The target is Immunity protein 50 of a polymorphic toxin system from Pseudomonas.

Target sequence: MMFYYVEPEVAGGLGDGAVMDTAVNPPLVSELEYEFSGWLGDELLESFPCFVVTKNLAAALMRYQFTGFVLDAVVVTKTEEFNIIHPSTILPGFHWLKVHGVAGVSDFGIAQDCRLVVSEVALGVIRGCRFDHADVEVYSKA

Starting nanobody binder, numbered sequentially along the chain: QVQLVESGGGLVQVGGSLRLSCVVSGSDVGPGRMGWYRQAPGKRREMVADIKRNHRQNYAGSVKGRFTISRDNAKKTSYLQMNNVKPEDTGVYYCRLQYLREYWGQGTQVTVSS

Co-folded model of the target and the binder:
Amino acid sequence: MMFYYVEPEVAGGLGDGAVMDTAVNPPLVSELEYEFSGWLGDELLESFPCFVVTKNLAAALMRYQFTGFVLDAVVVTKTEEFNIIHPSTILPGFHWLKVHGVAGVSDFGIAQDCRLVVSEVALGVIRGCRFDHADVEVYSKA
Amino acid sequence: QVQLVESGGGLVQVGGSLRLSCVVSGSDVGPGRMGWYRQAPGKRREMVADIKRNHRQNYAGSVKGRFTISRDNAKKTSYLQMNNVKPEDTGVYYCRLQYLREYWGQGTQVTVSS
């Protein structure tokens, strides 16, 4: 089975409501607020070290028995800049994609360099949604 | 606590070169996704280039082949090498870092003169 590094669109950073432990590397996040400063429309997004998916992509993923993640709540906010640039844009609902799998083994995993790694089948489902601004690269176990 | 400071802007003649630097200061930020954005007078801020933690680079079509982004993770610094500059490259150039929160620099002015 083929696996792929995925580096999603970064549409913002963690907001003030996020709870994190920065004494460890990578930082641990226990409550997530994703603060949008822009959005090019991708349904899988990153703000290191976290990932979020639209409710549409989450539903598509849950039709399968993919391993290596759970979905959790995320608080979504917008910067003042986002509101100025995108005054009429309504953001969809999002879920926190919490990845705990092993890269190259689970359908969703985190590599040693903290990149997301997904199975070929999971990538196919992701590509069924809007996914135009991510970098995708073949994962090779070294 | 985290600050991004751009430098290297200024006046440059058409066809010339400039190198912009962005130094990240402050406690406990690691390597994140870094990028350069620009804003011309009366226009929206646009992406120029970004560079991933794995050093993969992306460029706006208008600068591809002329600009090069690079990074030095030990110095927490991003560079934008601007070659063969054109009048449309004039604007304020901003550095961006995403590591937990999103951080922006104050900007450095680049003016391309004929």

All structures and binding changes here are computed predictions, not measurements.

## Step 1: R53K

If we make R53K in CDR2, do we lose affinity? Prediction: no, we gain it.

The binder's arginine rests against target F48 and hydrogen-bonds to the D113 backbone. Lysine trades these for a salt bridge with target E46, a hydrogen bond to the C114 backbone and packing against R115. Its compact charged tip may suit this acidic spot better. Elsewhere, binder P31 picks up target F48, while binder Y99 lets go of target P27. R53K joins the parent sequence, the best design so far.

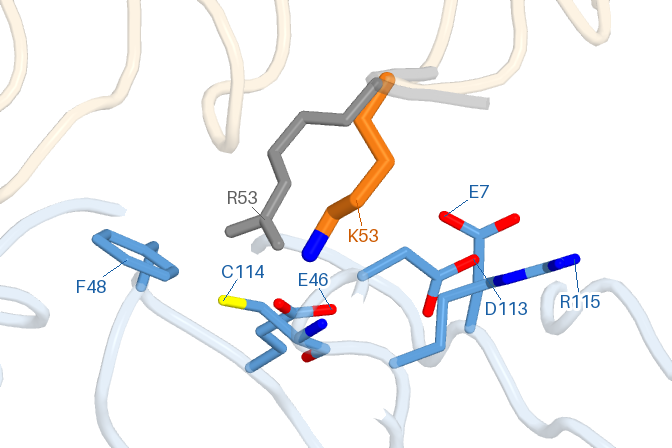
R53K, with the old side chain gray, the new one orange, and target residues including E46, C114 and R115 blue. These views use one predicted model apiece and draw its polar contacts as dashes; the text follows the consensus of the predictions, so the two can differ.

## Step 2: P31F/R56K

How would binding shift if the binder took on P31F/R56K? Prediction: it would likely weaken sharply.

In the parent sequence, P31 touches target F48, and R56 forms salt bridges with target D135 and E137. Phenylalanine replaces a small, rigid CDR1 residue with a bulky one, while lysine keeps the charge but reshapes it. The variant cannot be placed reliably on the target, so the cause is unclear, and neither mutation is kept.

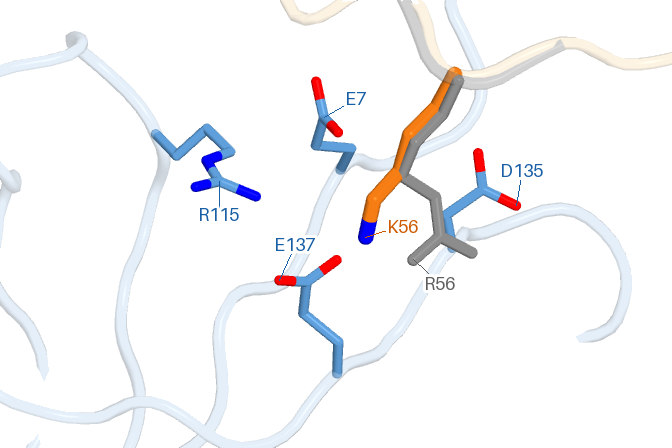
R56K near target D135 and E137, with the variant overlaid on the earlier design's pose.

## Step 3: R56S/Q98Y

Does R56S/Q98Y bind less well than the parent sequence? Prediction: yes, far less well.

Q98 in CDR3 nestles among target V10, S47 and F48 and hydrogen-bonds to the F48 backbone. Tyrosine may be too large there, and serine cannot reproduce binder R56's salt bridges. No dependable complex emerges to separate these possibilities, and we drop both.

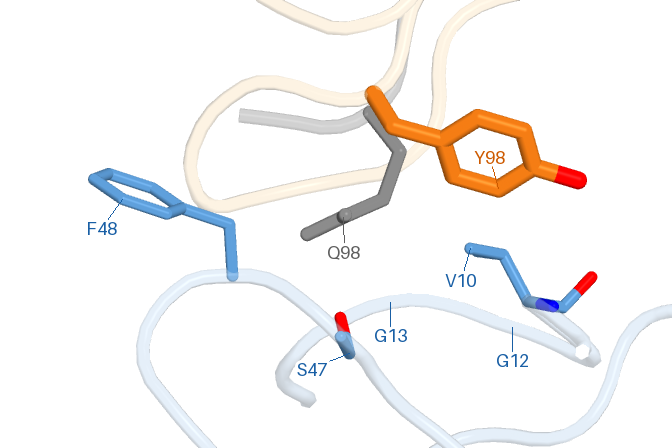
Q98Y beside target V10, S47 and F48.

## Step 4: R33A/Y99H

Does R33A/Y99H gain or lose affinity? Prediction: it loses a great deal.

Binder R33 pairs with target E46, lies against V10 and hydrogen-bonds to the P8 backbone, while binder Y99 leans on target F48. Alanine removes the charge and reach, and histidine offers a smaller, more polar ring. Either could matter, but the new contacts are too uncertain to read. The parent sequence stands.

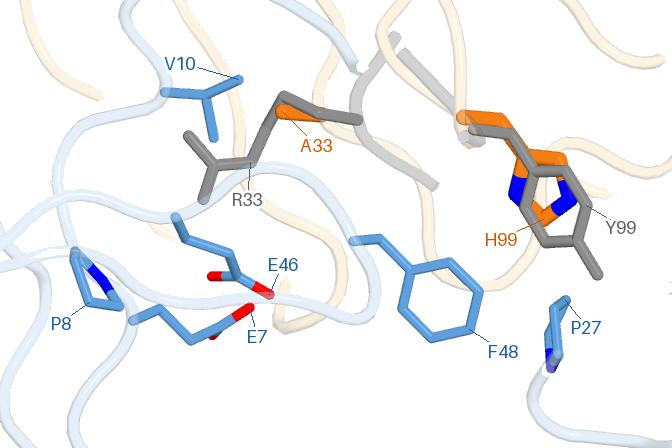
R33A/Y99H with target P8, V10, E46 and F48.

## Step 5: E102D

Where does E102D stand relative to the parent sequence in binding? Prediction: far behind it.

E102 in CDR3 lies over target G12 and hydrogen-bonds to S37. Aspartate has the same charge but one less methylene, which suggests that length matters here, although the variant has no trustworthy bound structure to confirm it. Glutamate stays.

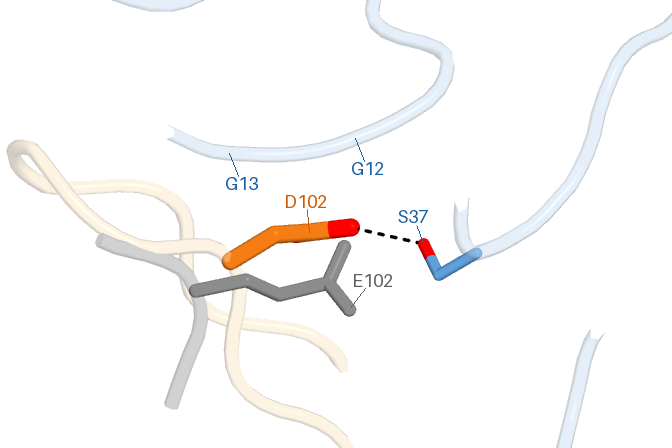
E102D near target G12, G13 and S37.

## Step 6: R56K/R96G

If we make R56K/R96G, do we lose affinity? Prediction: yes, it falls steeply.

Binder R96 donates a hydrogen bond to the target's V10 backbone. Glycine removes that side chain and may loosen the base of CDR3, while lysine alters the group facing target D135 and E137. The binder's placement becomes uncertain, and we discard the pair without knowing each mutation's share.

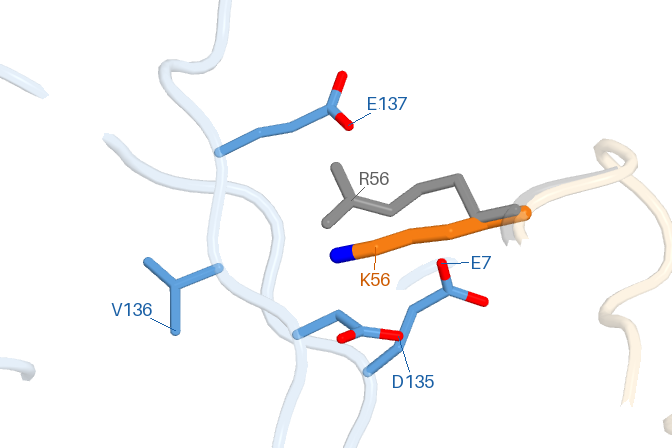
R56K superimposed on the earlier design's pose, beside target D135, V136 and E137.

## Step 7: R56Y

How would binding respond to R56Y? Prediction: it would likely weaken.

Tyrosine still packs against target D135, but the salt bridges to D135 and E137 disappear. Binder R101 gains a hydrogen bond to the target's G15 backbone, apparently too little to compensate. In this parent sequence, arginine seems to fit the acidic patch better than an aromatic ring, and it stays.

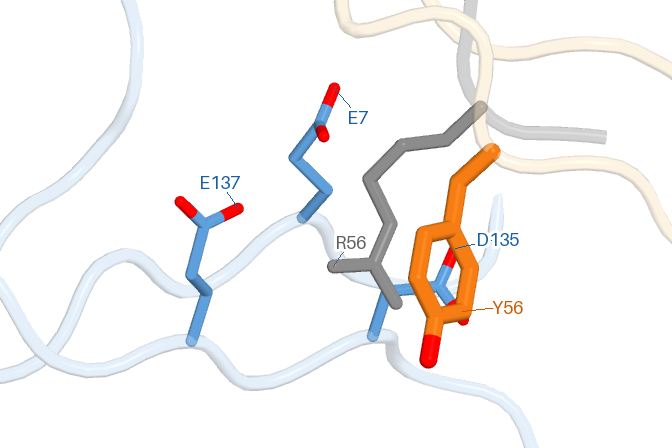
R56Y facing target E7, D135 and E137.

## Step 8: Q98F/L100V

Does Q98F/L100V bind less well than the parent sequence? Prediction: yes, by a wide margin.

Binder L100 makes backbone-to-backbone hydrogen bonds with target L14 and F48, and tucks its side chain among M20, P27 and P49. The shorter valine may fill that hydrophobic site poorly, and phenylalanine lacks the amide that binder Q98 offers the target backbone. With no convincing complex, both explanations remain guesses. Neither mutation is kept.

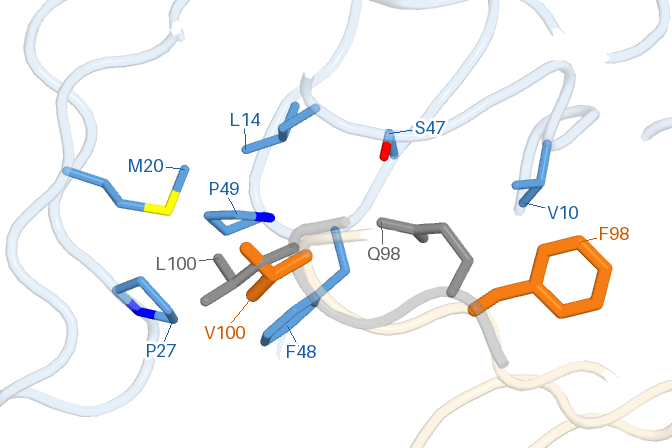
Q98F/L100V among target V10, M20, P27, F48 and P49.

## Step 9: K53S

Does K53S gain or lose affinity for the target? Prediction: it loses affinity.

Serine only grazes target E7 and R115, giving up lysine's salt bridge to E46 and hydrogen bond to the C114 backbone. This position appears to reward a long, positive side chain, so lysine remains.

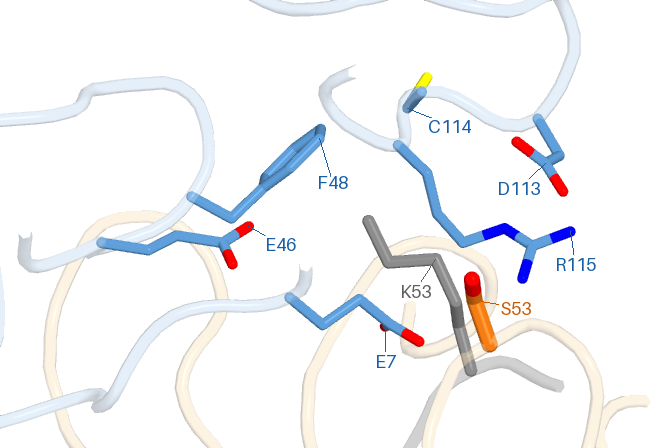
K53S with target E7, E46, C114 and R115.

## Step 10: N54E/R101Q

Where does N54E/R101Q stand in binding? Prediction: far behind the parent sequence.

Binder N54 rests on target R115, and binder R101 pairs with target D16. Glutamine cannot form that salt bridge, and glutamate adds negative charge near an already acidic surface. Both could hurt, though no reliable bound arrangement shows how. We leave both behind.

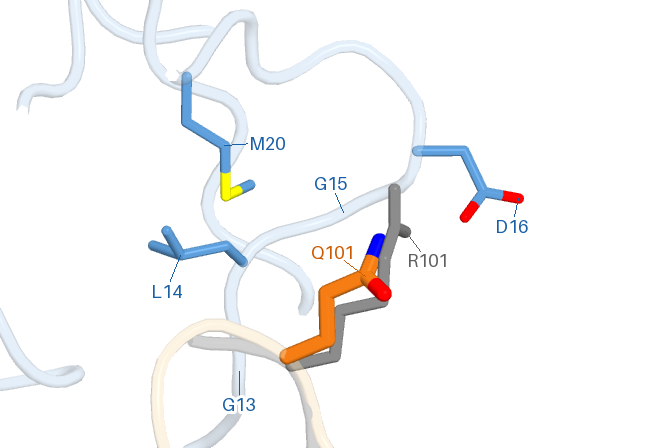
R101Q near target G15, D16 and M20.

## Step 11: R56K

If we make R56K alone, do we lose affinity? Prediction: yes, it drops sharply.

Lysine keeps the packing and both salt bridges at target D135 and E137, so local contacts do not explain the result. The cost may lie elsewhere: binder K53 loses its bonds to target E46 and C114, and binder P31 leaves target F48. R56K is rejected, and could by itself account for steps 2 and 6.

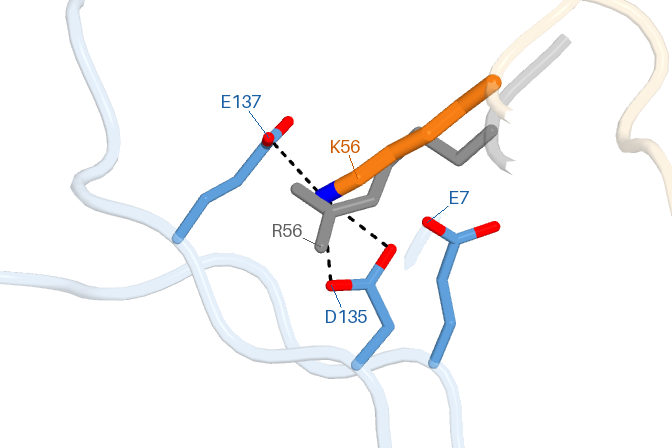
R56K beside target E7, D135 and E137.

## Step 12: R96Y

How would binding shift with R96Y? Prediction: it would probably weaken greatly.

A rigid tyrosine ring may be unable to copy the flexible arginine's hydrogen bond to the target's V10 backbone, or may disturb CDR3. The variant settles into no clear position on the target, so we cannot tell. R96 is retained.

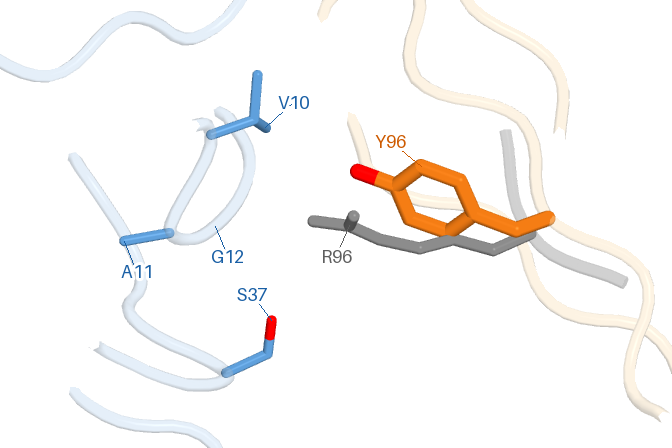
R96Y near target V10, A11 and G12.

## Step 13: K52R

Does K52R bind less well than the parent sequence? Prediction: no, it binds better.

This CDR2 lysine touches target E7 and D135 and forms a salt bridge with the latter. Arginine keeps only the E7 contact in this structure. Its broad, positive head is plausible beside acidic residues, but the contacts do not explain the gain. K52R is carried forward alongside R53K.

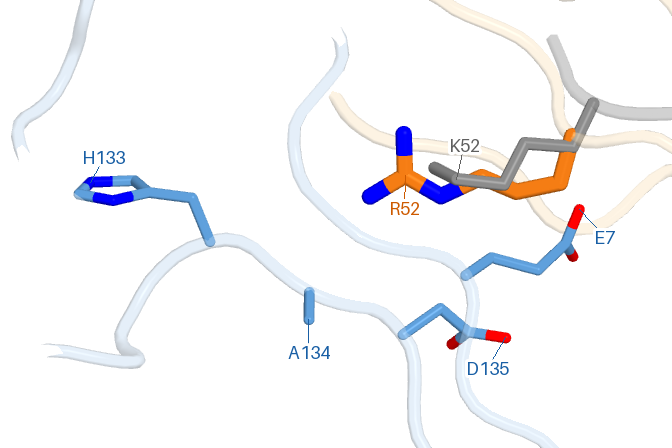
K52R with target E7, H133 and D135.

## Step 14: E102D with R52

Does E102D gain or lose affinity in the updated parent sequence? Prediction: it loses heavily again.

Where glutamate covers target G12 and hydrogen-bonds to S37, aspartate only brushes G13 and S37. Binder K53, N54 and Q98 also lose contacts with target E7, R115 and S47, respectively. The shorter side chain may unsettle the wider interface, and it is not kept.

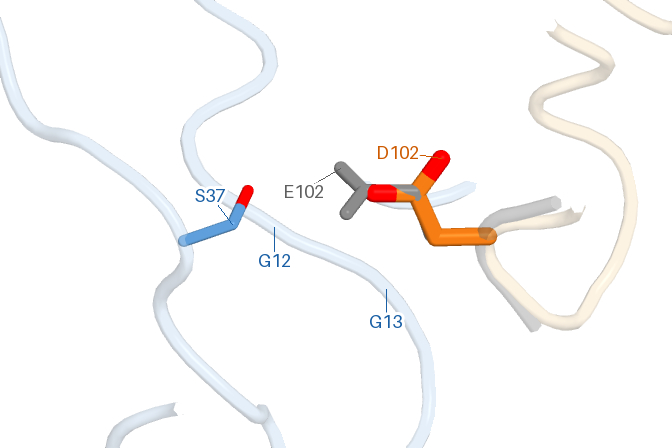
E102D alongside target G12, G13 and S37.

## Step 15: Q98N/E102D

Where does Q98N/E102D stand in binding? Prediction: a long way behind the parent sequence.

Here aspartate does hold target G12 and S37. Asparagine keeps the target V10 contact and F48 backbone bond and adds hydrogen bonds to G12 and S47, but stops packing against S47 and F48. Binder L100 also gains a bond to target S47, while binder P31 loses target C114 and binder K53 loses target E7. Extra hydrogen bonds seem unable to rescue a variant carrying E102D, and we drop the pair.

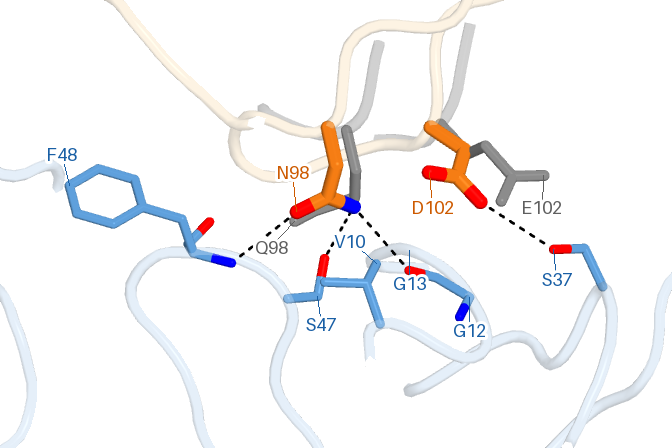
Q98N/E102D among target V10, G12, S37, S47 and F48.

## Step 16: N54S/N58K

If we make N54S/N58K, do we lose affinity? Prediction: no, we gain it.

At binder position 54, serine stays against target R115 and exchanges a hydrogen bond to E137 for backbone and side-chain bonds to E7. Binder N58 has no lasting contact, whereas the longer lysine reaches the target's H133 backbone with a hydrogen bond. Either or both could supply the gain, and both enter the parent sequence.

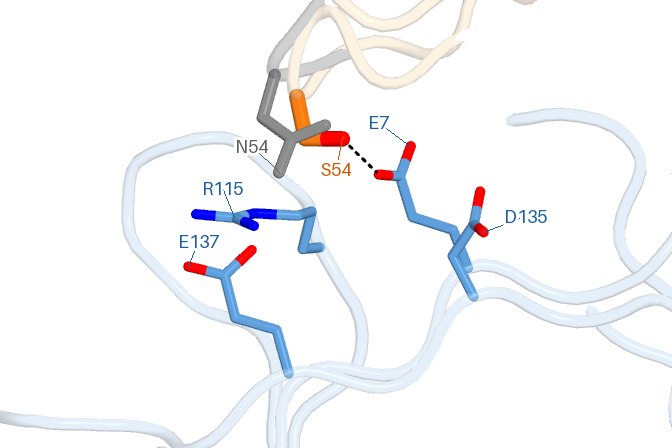
N54S near target E7, R115 and E137.

## Step 17: L100F

How would binding change with L100F? Prediction: it would likely become much weaker.

Leucine fits among target M20, P27 and P49. Phenylalanine is also hydrophobic, but its larger, flat ring may crowd the site and strain the backbone bonds to target L14 and F48. This is an inference, since no credible complex appears. Leucine stays.

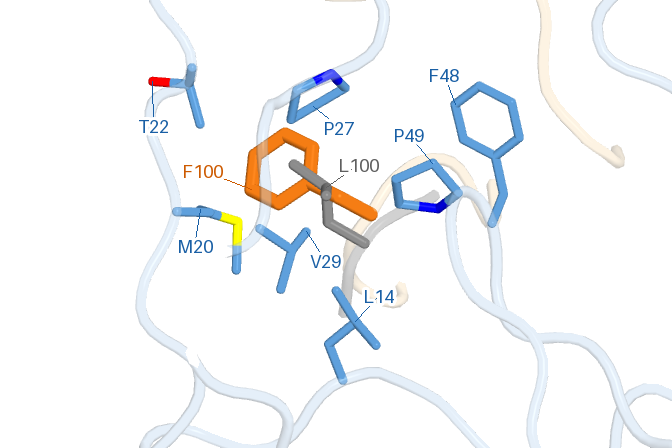
L100F among target L14, M20, P27, F48 and P49.

## Step 18: R33S/R56D

Does R33S/R56D bind less well than the parent sequence? Prediction: no, about as well.

Serine loses the hydrogen bond to target P8 and scarcely reaches V10. Aspartate still touches target D135, but replaces the E137 salt bridge with negative charge close to E7, D135 and E137. Neighbours may compensate: binder R52 gains hydrogen bonds to the target's E7 and P8 backbone, and binder K58 pairs with target D135. With no clear gain, the parent sequence is unchanged.

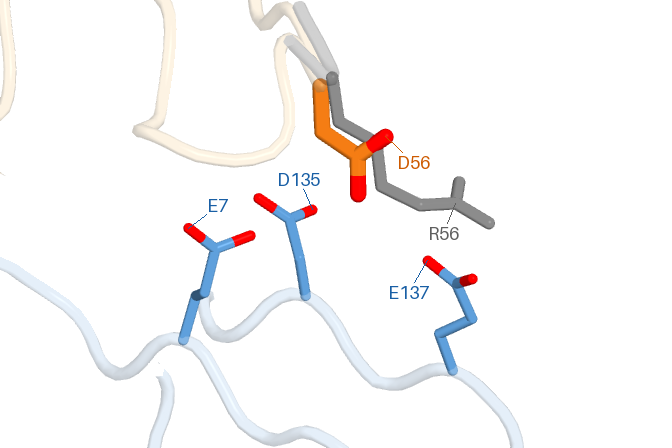
R56D near target E7, D135 and E137.

## What this target wants

The best design comes from step 16 and carries K52R/R53K/N54S/N58K. It is predicted to bind far better than the starting nanobody, with a confidently modelled interface.

Final sequence: QVQLVESGGGLVQVGGSLRLSCVVSGSDVGPGRMGWYRQAPGKRREMVADIRKSHRQKYAGSVKGRFTISRDNAKKTSYLQMNNVKPEDTGVYYCRLQYLREYWGQGTQVTVSS

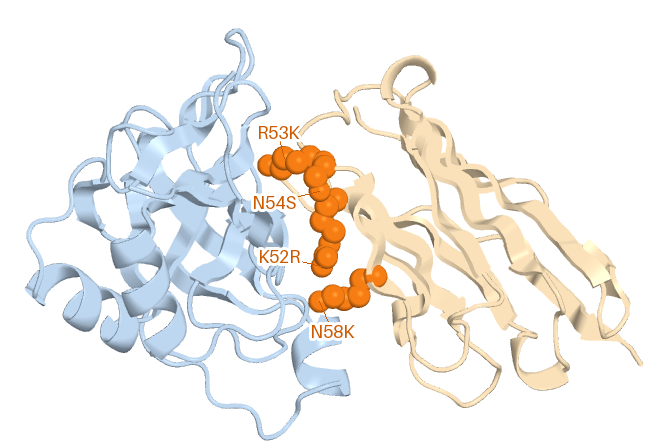
The final complex, with the target pale blue, the binder pale orange and the mutated side chains as orange spheres.

The predictions favor a largely positive CDR2 against the target's acidic E7, E46, D135 and E137. The particular side chain matters: arginine at binder position 52, lysine at 53, and the small, polar S54 together with the long K58. At 56, arginine beats lysine and tyrosine, though the tolerated R33S/R56D pair suggests that neither R33 nor R56 is essential once R52, S54 and K58 are present.

In CDR3, the predictions favor keeping the original fit: Q98's amide at the target's F48 backbone, L100 in the hydrophobic site and the full-length E102 at target S37. Binder P31 and Y99 against target F48, R101 at target D16, and framework R44 and R45 at target I85 and E81 round out the modelled interface, though none is tested alone.

The changes to avoid are shortening binder K53 or E102, placing an aromatic ring at 96 or 100, and assuming that a mutation is harmless because it preserves charge.